# Reading a binding surface: a nanobody on a Dabb family protein

## The helical face and its rim

The target is a Dabb family protein from Saccharopolyspora, and the sequence used here may be only one domain of it. The binder is a nanobody, a single antibody domain that grips with three loops (CDR1 to CDR3) and, in this case, with part of its framework. Every structure and every outcome below comes from computation; nobody has made or tested any of these proteins, so each statement about binding is a prediction.

Residues are numbered straight along each chain as shown, not by an antibody scheme.

Target sequence: MKHRVHPQDGEVLMTLQHVVAFRFGNEPTDDQLAEMRAGIESLTTIGEARTIRFGPDLTGQRTRGYSHLLLMEFDDEQSLQRYQRDPVHQRFAAWIAAHDVTLLVFDYHLDDRTIIWPKD

Starting binder sequence: QVQLVESGGGLVQAGGSLRLSCAASESTFSTYAMGWFRQAPGPEREFVATITSSGGTPYYRNSVKGRFTISRDNAKNTVYLQMNNMKPEDTAVYYCAAVEGEYRFPPEDFDYWGQGTQVTVSS

Structure prediction before any mutation:
């Protein structure tokens, strides 16, 4: 039970949320999706991200053609920059460019001003 | 400041060839990654090819591999795009772009752009 407590104000470590949505120019083959997943899994070897989450859109509504979402958490902007400059990330970026995949990217801080707790 | 000027665009029959050139101003060209992008009617510039600042390593979108070749001549401050076996879907305005550093891919990462040169492939 002890570890169910929400972070308190002042206990929230400031982290950077790196959000990436993927839109394919053409319907991806099963092999291309497997290559993409393998590329994303390889990003764990860089060692900068605290978490990596990746998956397909569920509902298909208001997606504007984006079909997959990647969520990554970093300590700060310098950690994100080291990740982006890493050769493993650059090989994944080359794959993205080669396969006509469009990205939508948002980076924002998760802190006590951006967390909106639901009222009960 | 880097100024880029494309040349070599024009009309070509399907199956034909065309060579684009991009001349850079008197800058330290060898420290720049160079790229070619294209824009057909639509909202975004499409990655075509990029070449690294060091070693001259090329990268291509899959639909142009084997047909297009990017190369650079650092002595002439020039990057080229040789386009062979051209198809109607290659019709676009082609842009040269530059960024300092080893390499980049998305158009948003490139700092300097040329004016564009029209390439039209007739069937």
């Amino acid at each position: 039970m002890k570890h169910r407590v929400h972070p308190q104000d002042g206990e929230v470590l400031m982290t950077l949320q790196h959000v990436v949505a993927f839109r394919f120019g053409n319907e991806p083959t099963d092999d291309q999706l497997a290559e993409m997943r393998a590329g994303i899994e390889s990003l764990t070897t860089i060692g900068e991200a605290r978490t990596i989450r990746f998956g397909p859109d569920l509902t298909g509504q208001r997606t504007r053609g984006y079909s997959h979402l990647l969520l990554m958490e970093f300590d700060d902007e310098q950690s994100l920059q080291r990740y982006q400059r890493d050769p493993v990330h650059q090989r994944f970026a080359a794959w993205i460019a080669a396969h006509d995949v469009t990205l939508l990217v948002f980076d924002y801080h998760l802190d006590d001003r951006t967390i909106i707790w639901p009222k009960d | 400041q880097v100024q880029l000027v494309e040349s070599g665009g024009g009309l070509v029959q399907a199956g034909g060839s065309l060579r684009l050139s991009c001349a850079a101003s008197e800058s330290t060209f060898s420290t720049y990654a160079m790229g070619w992008f294209r824009q057909a009617p639509g909202p975004e510039r499409e990655f075509v090819a990029t070449i690294t600042s060091s070693g001259g390593t090329p990268y291509y979108r899959n639909s142009v591999k084997g047909r297009f070749t990017i190369s650079r001549d650092n002595a002439k401050n020039t990057v080229y795009l040789q386009m062979n076996n051209m198809k109607p879907e290659d019709t676009a305005v082609y842009y040269c772009a530059a960024v300092e550093g080893e390499y980049r891919f998305p158009p948003e990462d490139f700092d300097y752009w040329g004016q564009g040169t029209q390439v039209t492939v007739s069937s």

The binder covers one face of a target helix. At its center is a run of small, greasy residues, the target's Ala93, Ala94 and Ala97. Around them lies a more polar rim: Gln90 on one side, Ala98, His99 and Asp100 on the other, and Arg23 from a nearby strand.

In the starting model, the binder's Phe105, in CDR3, rests on all three central alanines. Its Tyr59, in CDR2, touches Ala94, and its framework Phe47 touches Ala97. The binder's Tyr103, also in CDR3, packs against Gln90 and hydrogen-bonds to it. The framework handles much of the rim. The binder's Glu44 pairs with the target's Arg23, its Arg61 pairs with Asp100, and its Asn62 bonds to Ala98, backbone to backbone, and also to His99. One feature looks awkward: the binder's Glu46 sits close to Asp100, and both are negative.

From here, each step changes the working design, the best version so far. Try to guess each answer before reading on.

## The loop edges and the third loop

Will S53G in CDR2, together with D111S late in CDR3, let the binder engage the target more strongly? No, less strongly, by the prediction, so the starting binder remains the working design. Neither Ser53 nor Asp111 has a steady contact with the target, and the model does not place their replacements reliably. The contacts therefore don't explain the loss, and the two substitutions can't be separated.

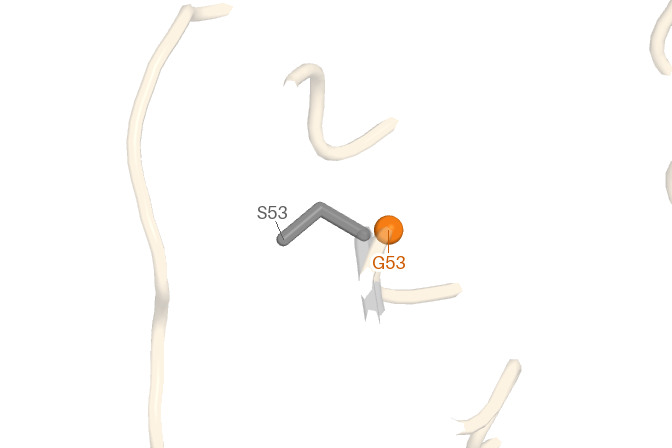
S53G and D111S, with the old side chains in gray and the new ones in orange; target residues would be blue, but none is close enough to be drawn. The close-ups each come from a single predicted structure, whose polar contacts are dashed; the description keeps to bonds found in a majority of the models.

Does pairing Y103F with F105V, both in CDR3, hurt the binder's binding? Yes, the pair is predicted to hurt it, and the working design stays as it was. Before the change, Tyr103 bonds to the target's Gln90 and Phe105 covers the alanines. Afterward, neither new side chain has a dependable position. Valine is smaller than phenylalanine and has no ring, so it probably covers less of the greasy patch, but this step alone can't say which substitution matters.

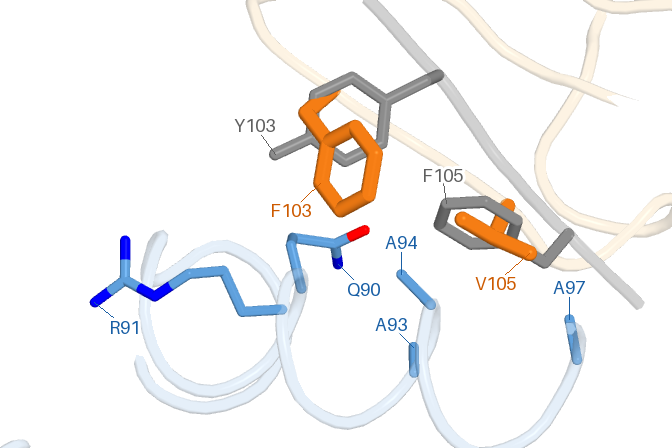
Y103F and F105V beside the target's Gln90, Ala93, Ala94 and Ala97.

Does E102V, one position before Tyr103, reduce the binder's affinity for the target? Yes, the model expects it to, and Glu102 is kept. This glutamate has no steady contact in the working design, and the valine's placement is uncertain. The substitution removes a negative charge, which may matter at longer range, but no contact demonstrates it.

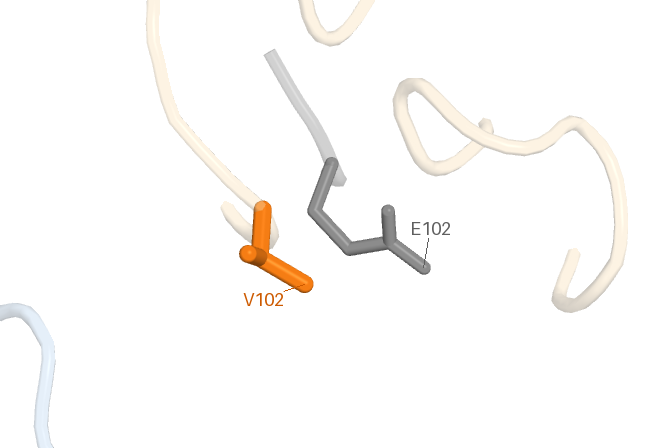
E102V in CDR3, with no target residue close enough to be drawn.

## The alanine patch

Will F105Y let the binder engage the target more strongly? No, less strongly, according to the prediction, so Phe105 stays. The phenylalanine lies on the target's Ala93, Ala94 and Ala97, whereas the tyrosine can't be placed with confidence. Tyrosine keeps the ring but adds a polar hydroxyl, which is probably a poor match for a greasy patch.

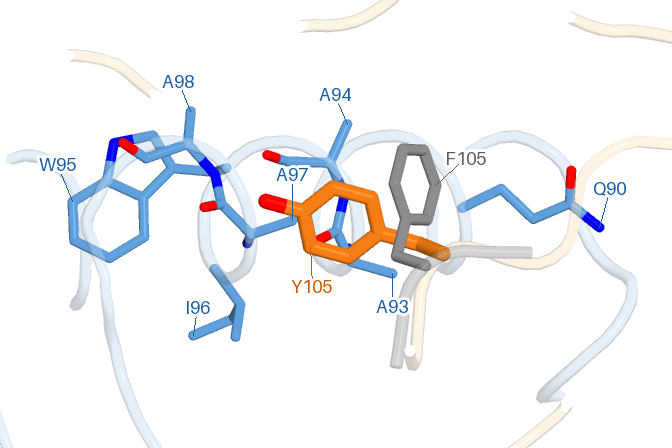
F105Y laid onto the earlier design's pose, near the target's Ala93, Ala94 and Ala97.

Does Y103F, now on its own, hurt the binder's binding? Yes, it is predicted to, and the working design keeps Tyr103. The two side chains differ only by the hydroxyl. Tyrosine both packs on Gln90 and hydrogen-bonds to it; phenylalanine can't make a side-chain hydrogen bond, and its modelled position is unreliable. Losing that polar partner for Gln90 is the likely cost.

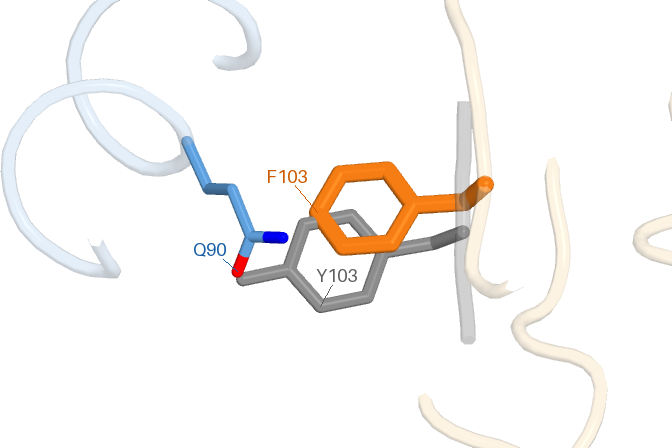
Y103F facing the target's Gln90.

Does F105W reduce the binder's affinity for the target? Yes, the prediction is that it does, so Phe105 stays once more. Tryptophan is greasy and aromatic too, but larger. The model finds no trustworthy placement for it over the alanines that Phe105 covers, which suggests that the extra bulk fits poorly.

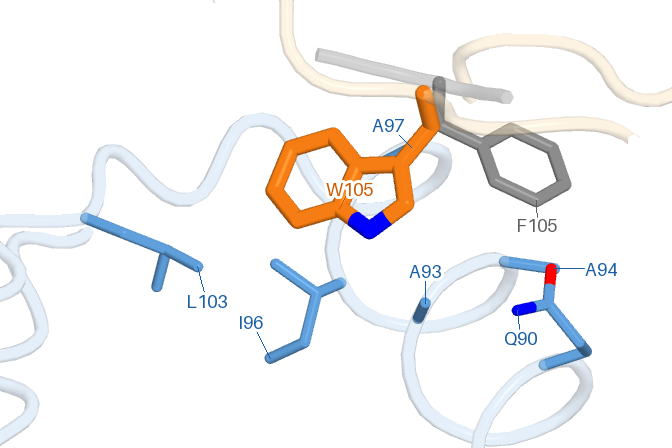
F105W near the target's Ala93, Ala94, Ala97 and Leu103.

Will Y59H in CDR2, combined with F105W, let the binder engage the target more strongly? No, less strongly, as modelled, and neither substitution is carried forward. Tyr59 packs on the target's Ala94, next to the area under Phe105. Both replacements end up in uncertain positions. The tryptophan is already predicted to weaken binding by itself, so the histidine's share remains unknown.

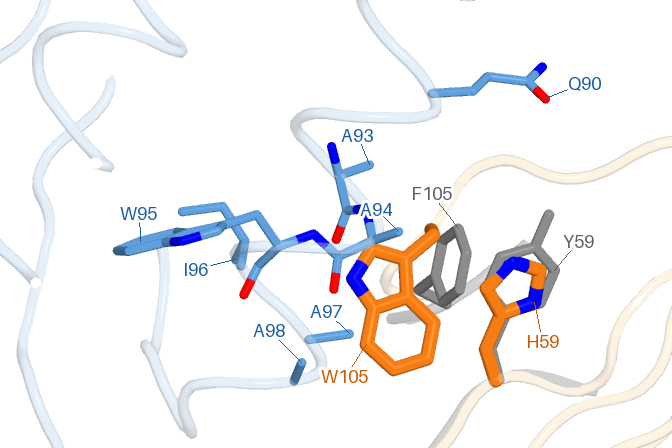
Y59H and F105W laid onto the earlier design's pose, near the target's Gln90, Ala93, Ala94 and Ala97.

## The glutamine and its neighbors

Does Y103N hurt the binder's binding? No, it is predicted to help, and the working design now carries Asn103. This is a surprise if we count contacts: the tyrosine's packing and hydrogen bond give way to a faint touch on the target's Gln90. Elsewhere, the binder's Glu102 now rests against the target's Arg85. Asparagine is smaller than tyrosine but still polar, unlike phenylalanine, which may suit this spot. Even so, the contacts don't fully account for the gain.

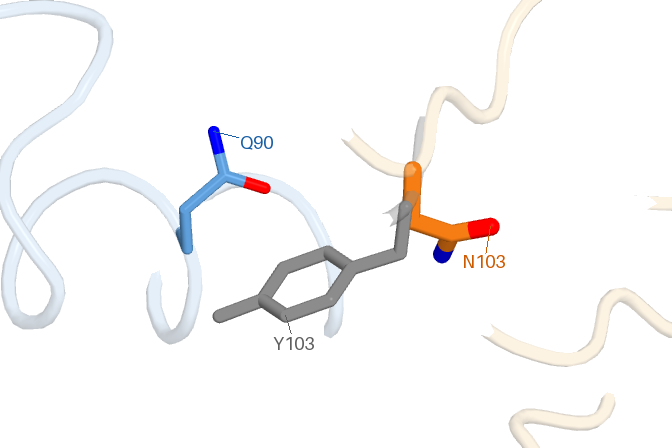
Y103N facing the target's Gln90.

Does E102D reduce the binder's affinity for the target? No, the prediction leaves it about as it is, and the working design keeps Glu102. The aspartate is shorter and only grazes the target's Arg85, where the glutamate packs. Both carry a negative charge, so keeping the charge may count for more than keeping the full contact.

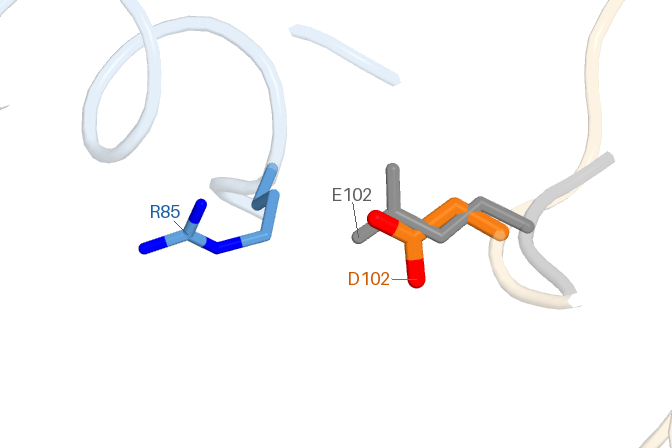
E102D near the target's Arg85.

## The far end of the third loop

Will T31S in CDR1, together with P106F in CDR3, let the binder engage the target more strongly? Yes, more strongly, the model predicts, and both substitutions join the working design. Position 31 has no steady contact before or after. Position 106 changes a great deal: the proline touches nothing steadily, while the phenylalanine packs on the target's Ile96, Ala97 and Leu103. That new greasy contact is the likelier source of the gain, though the two substitutions are not tested apart.

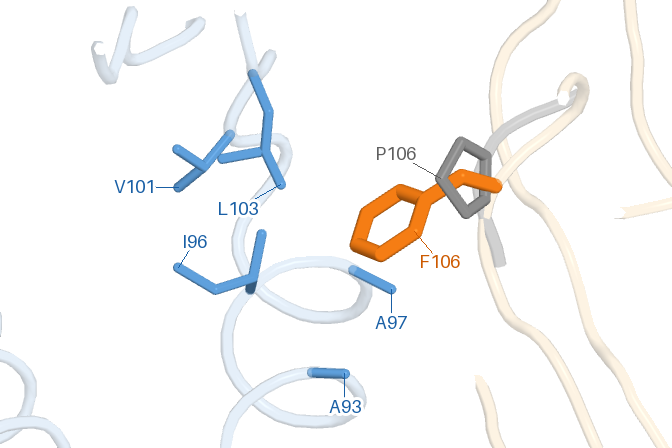
P106F near the target's Ile96, Ala97 and Leu103.

Does N103E, combined with F105L, hurt the binder's binding? Yes, badly, according to the prediction, and the working design keeps Asn103 and Phe105. Asparagine only brushes Gln90, while Phe105 covers the three alanines; neither replacement has a settled position. Leucine is greasy but lacks an aromatic ring, and glutamate brings a negative charge. Either could be to blame, and this step can't tell them apart.

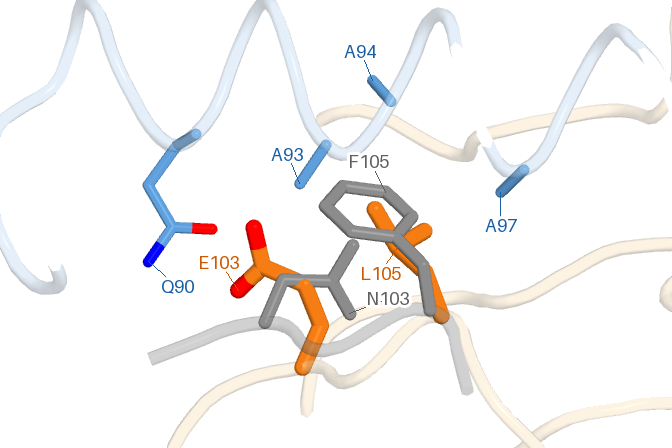
N103E and F105L near the target's Gln90, Ala93, Ala94 and Ala97.

Does F106R reduce the binder's affinity for the target? Yes, and by a large margin in the prediction, so Phe106 stays. Here a single substitution acts alone. The phenylalanine's packing on Ile96, Ala97 and Leu103 is replaced by an arginine with no reliable placement. A charged side chain is probably costly against such a greasy surface.

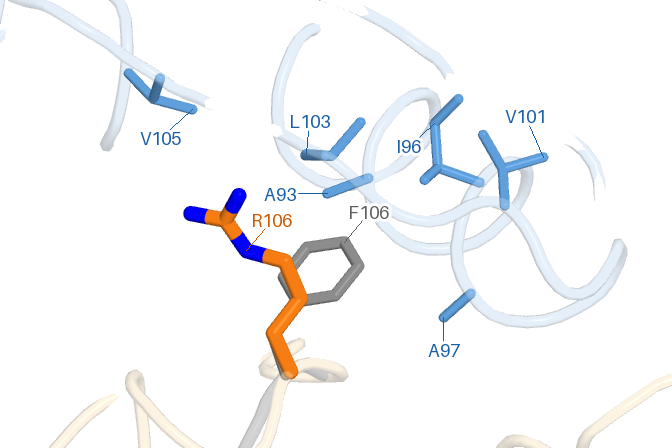
F106R laid onto the earlier design's pose, near the target's Ile96, Ala97 and Leu103.

## Where the second and third loops meet

Will N103H, R104G and E108D, all in CDR3, let the binder engage the target more strongly? Yes, more strongly, by the prediction, and all three enter the working design. His103 now packs on the target's Gln90, which Asn103 only brushed. Arg104 had a slight touch on Gln90, and Gly104 has no steady contact; position 108 has none before or after. Glu102 also loses its contact with Arg85. Histidine is both polar and aromatic, so its fuller contact may drive the gain, but the three substitutions arrive together.

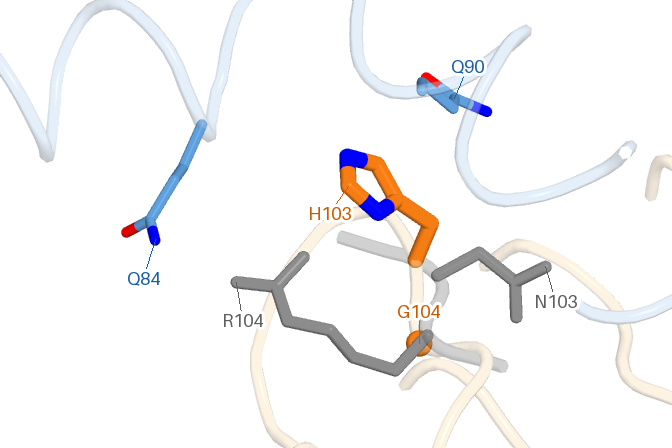
N103H and R104G near the target's Gln84 and Gln90.

Does Y59K hurt the binder's binding? Yes, severely, in the prediction, and Tyr59 is kept. In the working design this tyrosine packs on the target's Ala94 and hydrogen-bonds to Gln90. The lysine still packs on Ala94, but the bond to Gln90 is gone and the modelled pose shifts. Swapping an aromatic ring for a flexible, charged chain probably suits this spot badly.

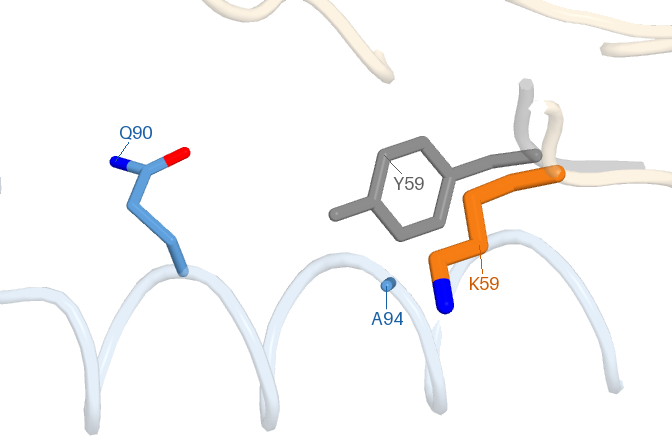
Y59K near the target's Gln90 and Ala94.

Does T52P, also in CDR2, reduce the binder's affinity for the target? No, it is predicted to leave it much as it is, and the working design keeps Thr52. The threonine barely reaches Gln90 and the proline has no steady contact, so there is little to lose.

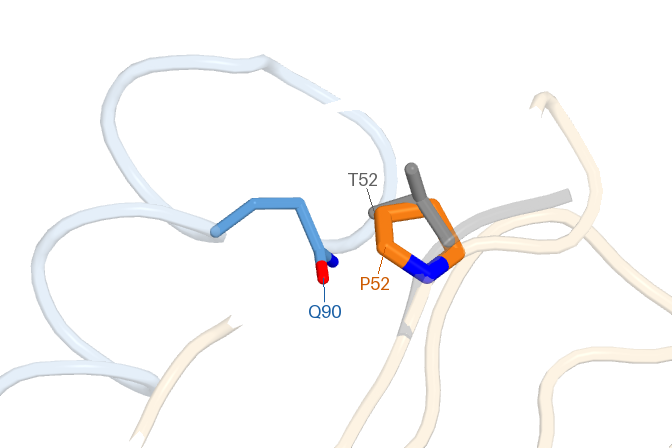
T52P near the target's Gln90.

## The assembled interface

The best design overall is the one carrying T31S, P106F, R104G and E108D, with histidine at position 103 in place of the original tyrosine. It is predicted to bind far more strongly than the starting binder, though the model is only moderately confident in the interface.

Final binder sequence: QVQLVESGGGLVQAGGSLRLSCAASESTFSSYAMGWFRQAPGPEREFVATITSSGGTPYYRNSVKGRFTISRDNAKNTVYLQMNNMKPEDTAVYYCAAVEGEHGFFPDDFDYWGQGTQVTVSS

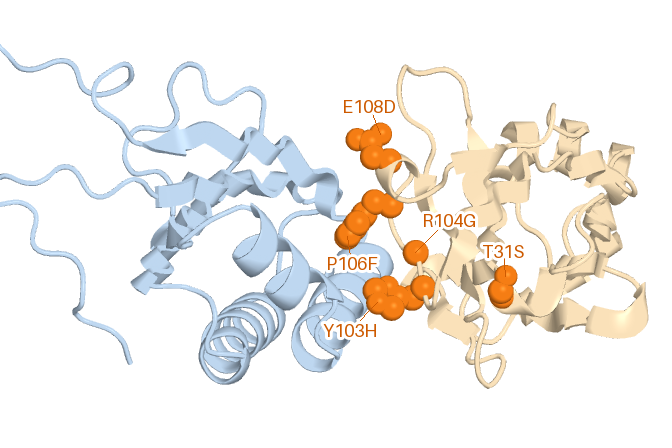
The whole final complex, with the target in pale blue, the binder in pale orange, and the side chains that differ from the start as orange spheres.

## What this target wants from a binder

The predictions favor a greasy, aromatic center. At position 105, phenylalanine outranks tyrosine and tryptophan in direct swaps; valine and leucine also fare worse, but only in company with other substitutions. At position 106, phenylalanine is strongly favored over arginine, and probably over the original proline. Charge is best kept away from the surface formed by the target's Ile96, Ala97 and Leu103.

Opposite Gln90, the predictions favor a polar side chain at position 103. Asparagine improves on tyrosine, phenylalanine falls short of it, and histidine looks better still, though it comes with two other changes. Polarity may not be enough, since glutamate appears in a much weaker pair. At position 59, tyrosine is the side chain to keep: lysine is strongly disfavored, and histidine is tried only alongside a harmful partner.

At position 102, an acid seems preferable to valine, but a firm contact with Arg85 does not appear essential. Position 52 tolerates change. The framework contacts, from Glu44 to Arg23 and from Arg61 and Asn62 to the far rim, persist from start to finish, but no step tests them. They are sensible to preserve, while Glu46, so near the target's Asp100, remains an open question.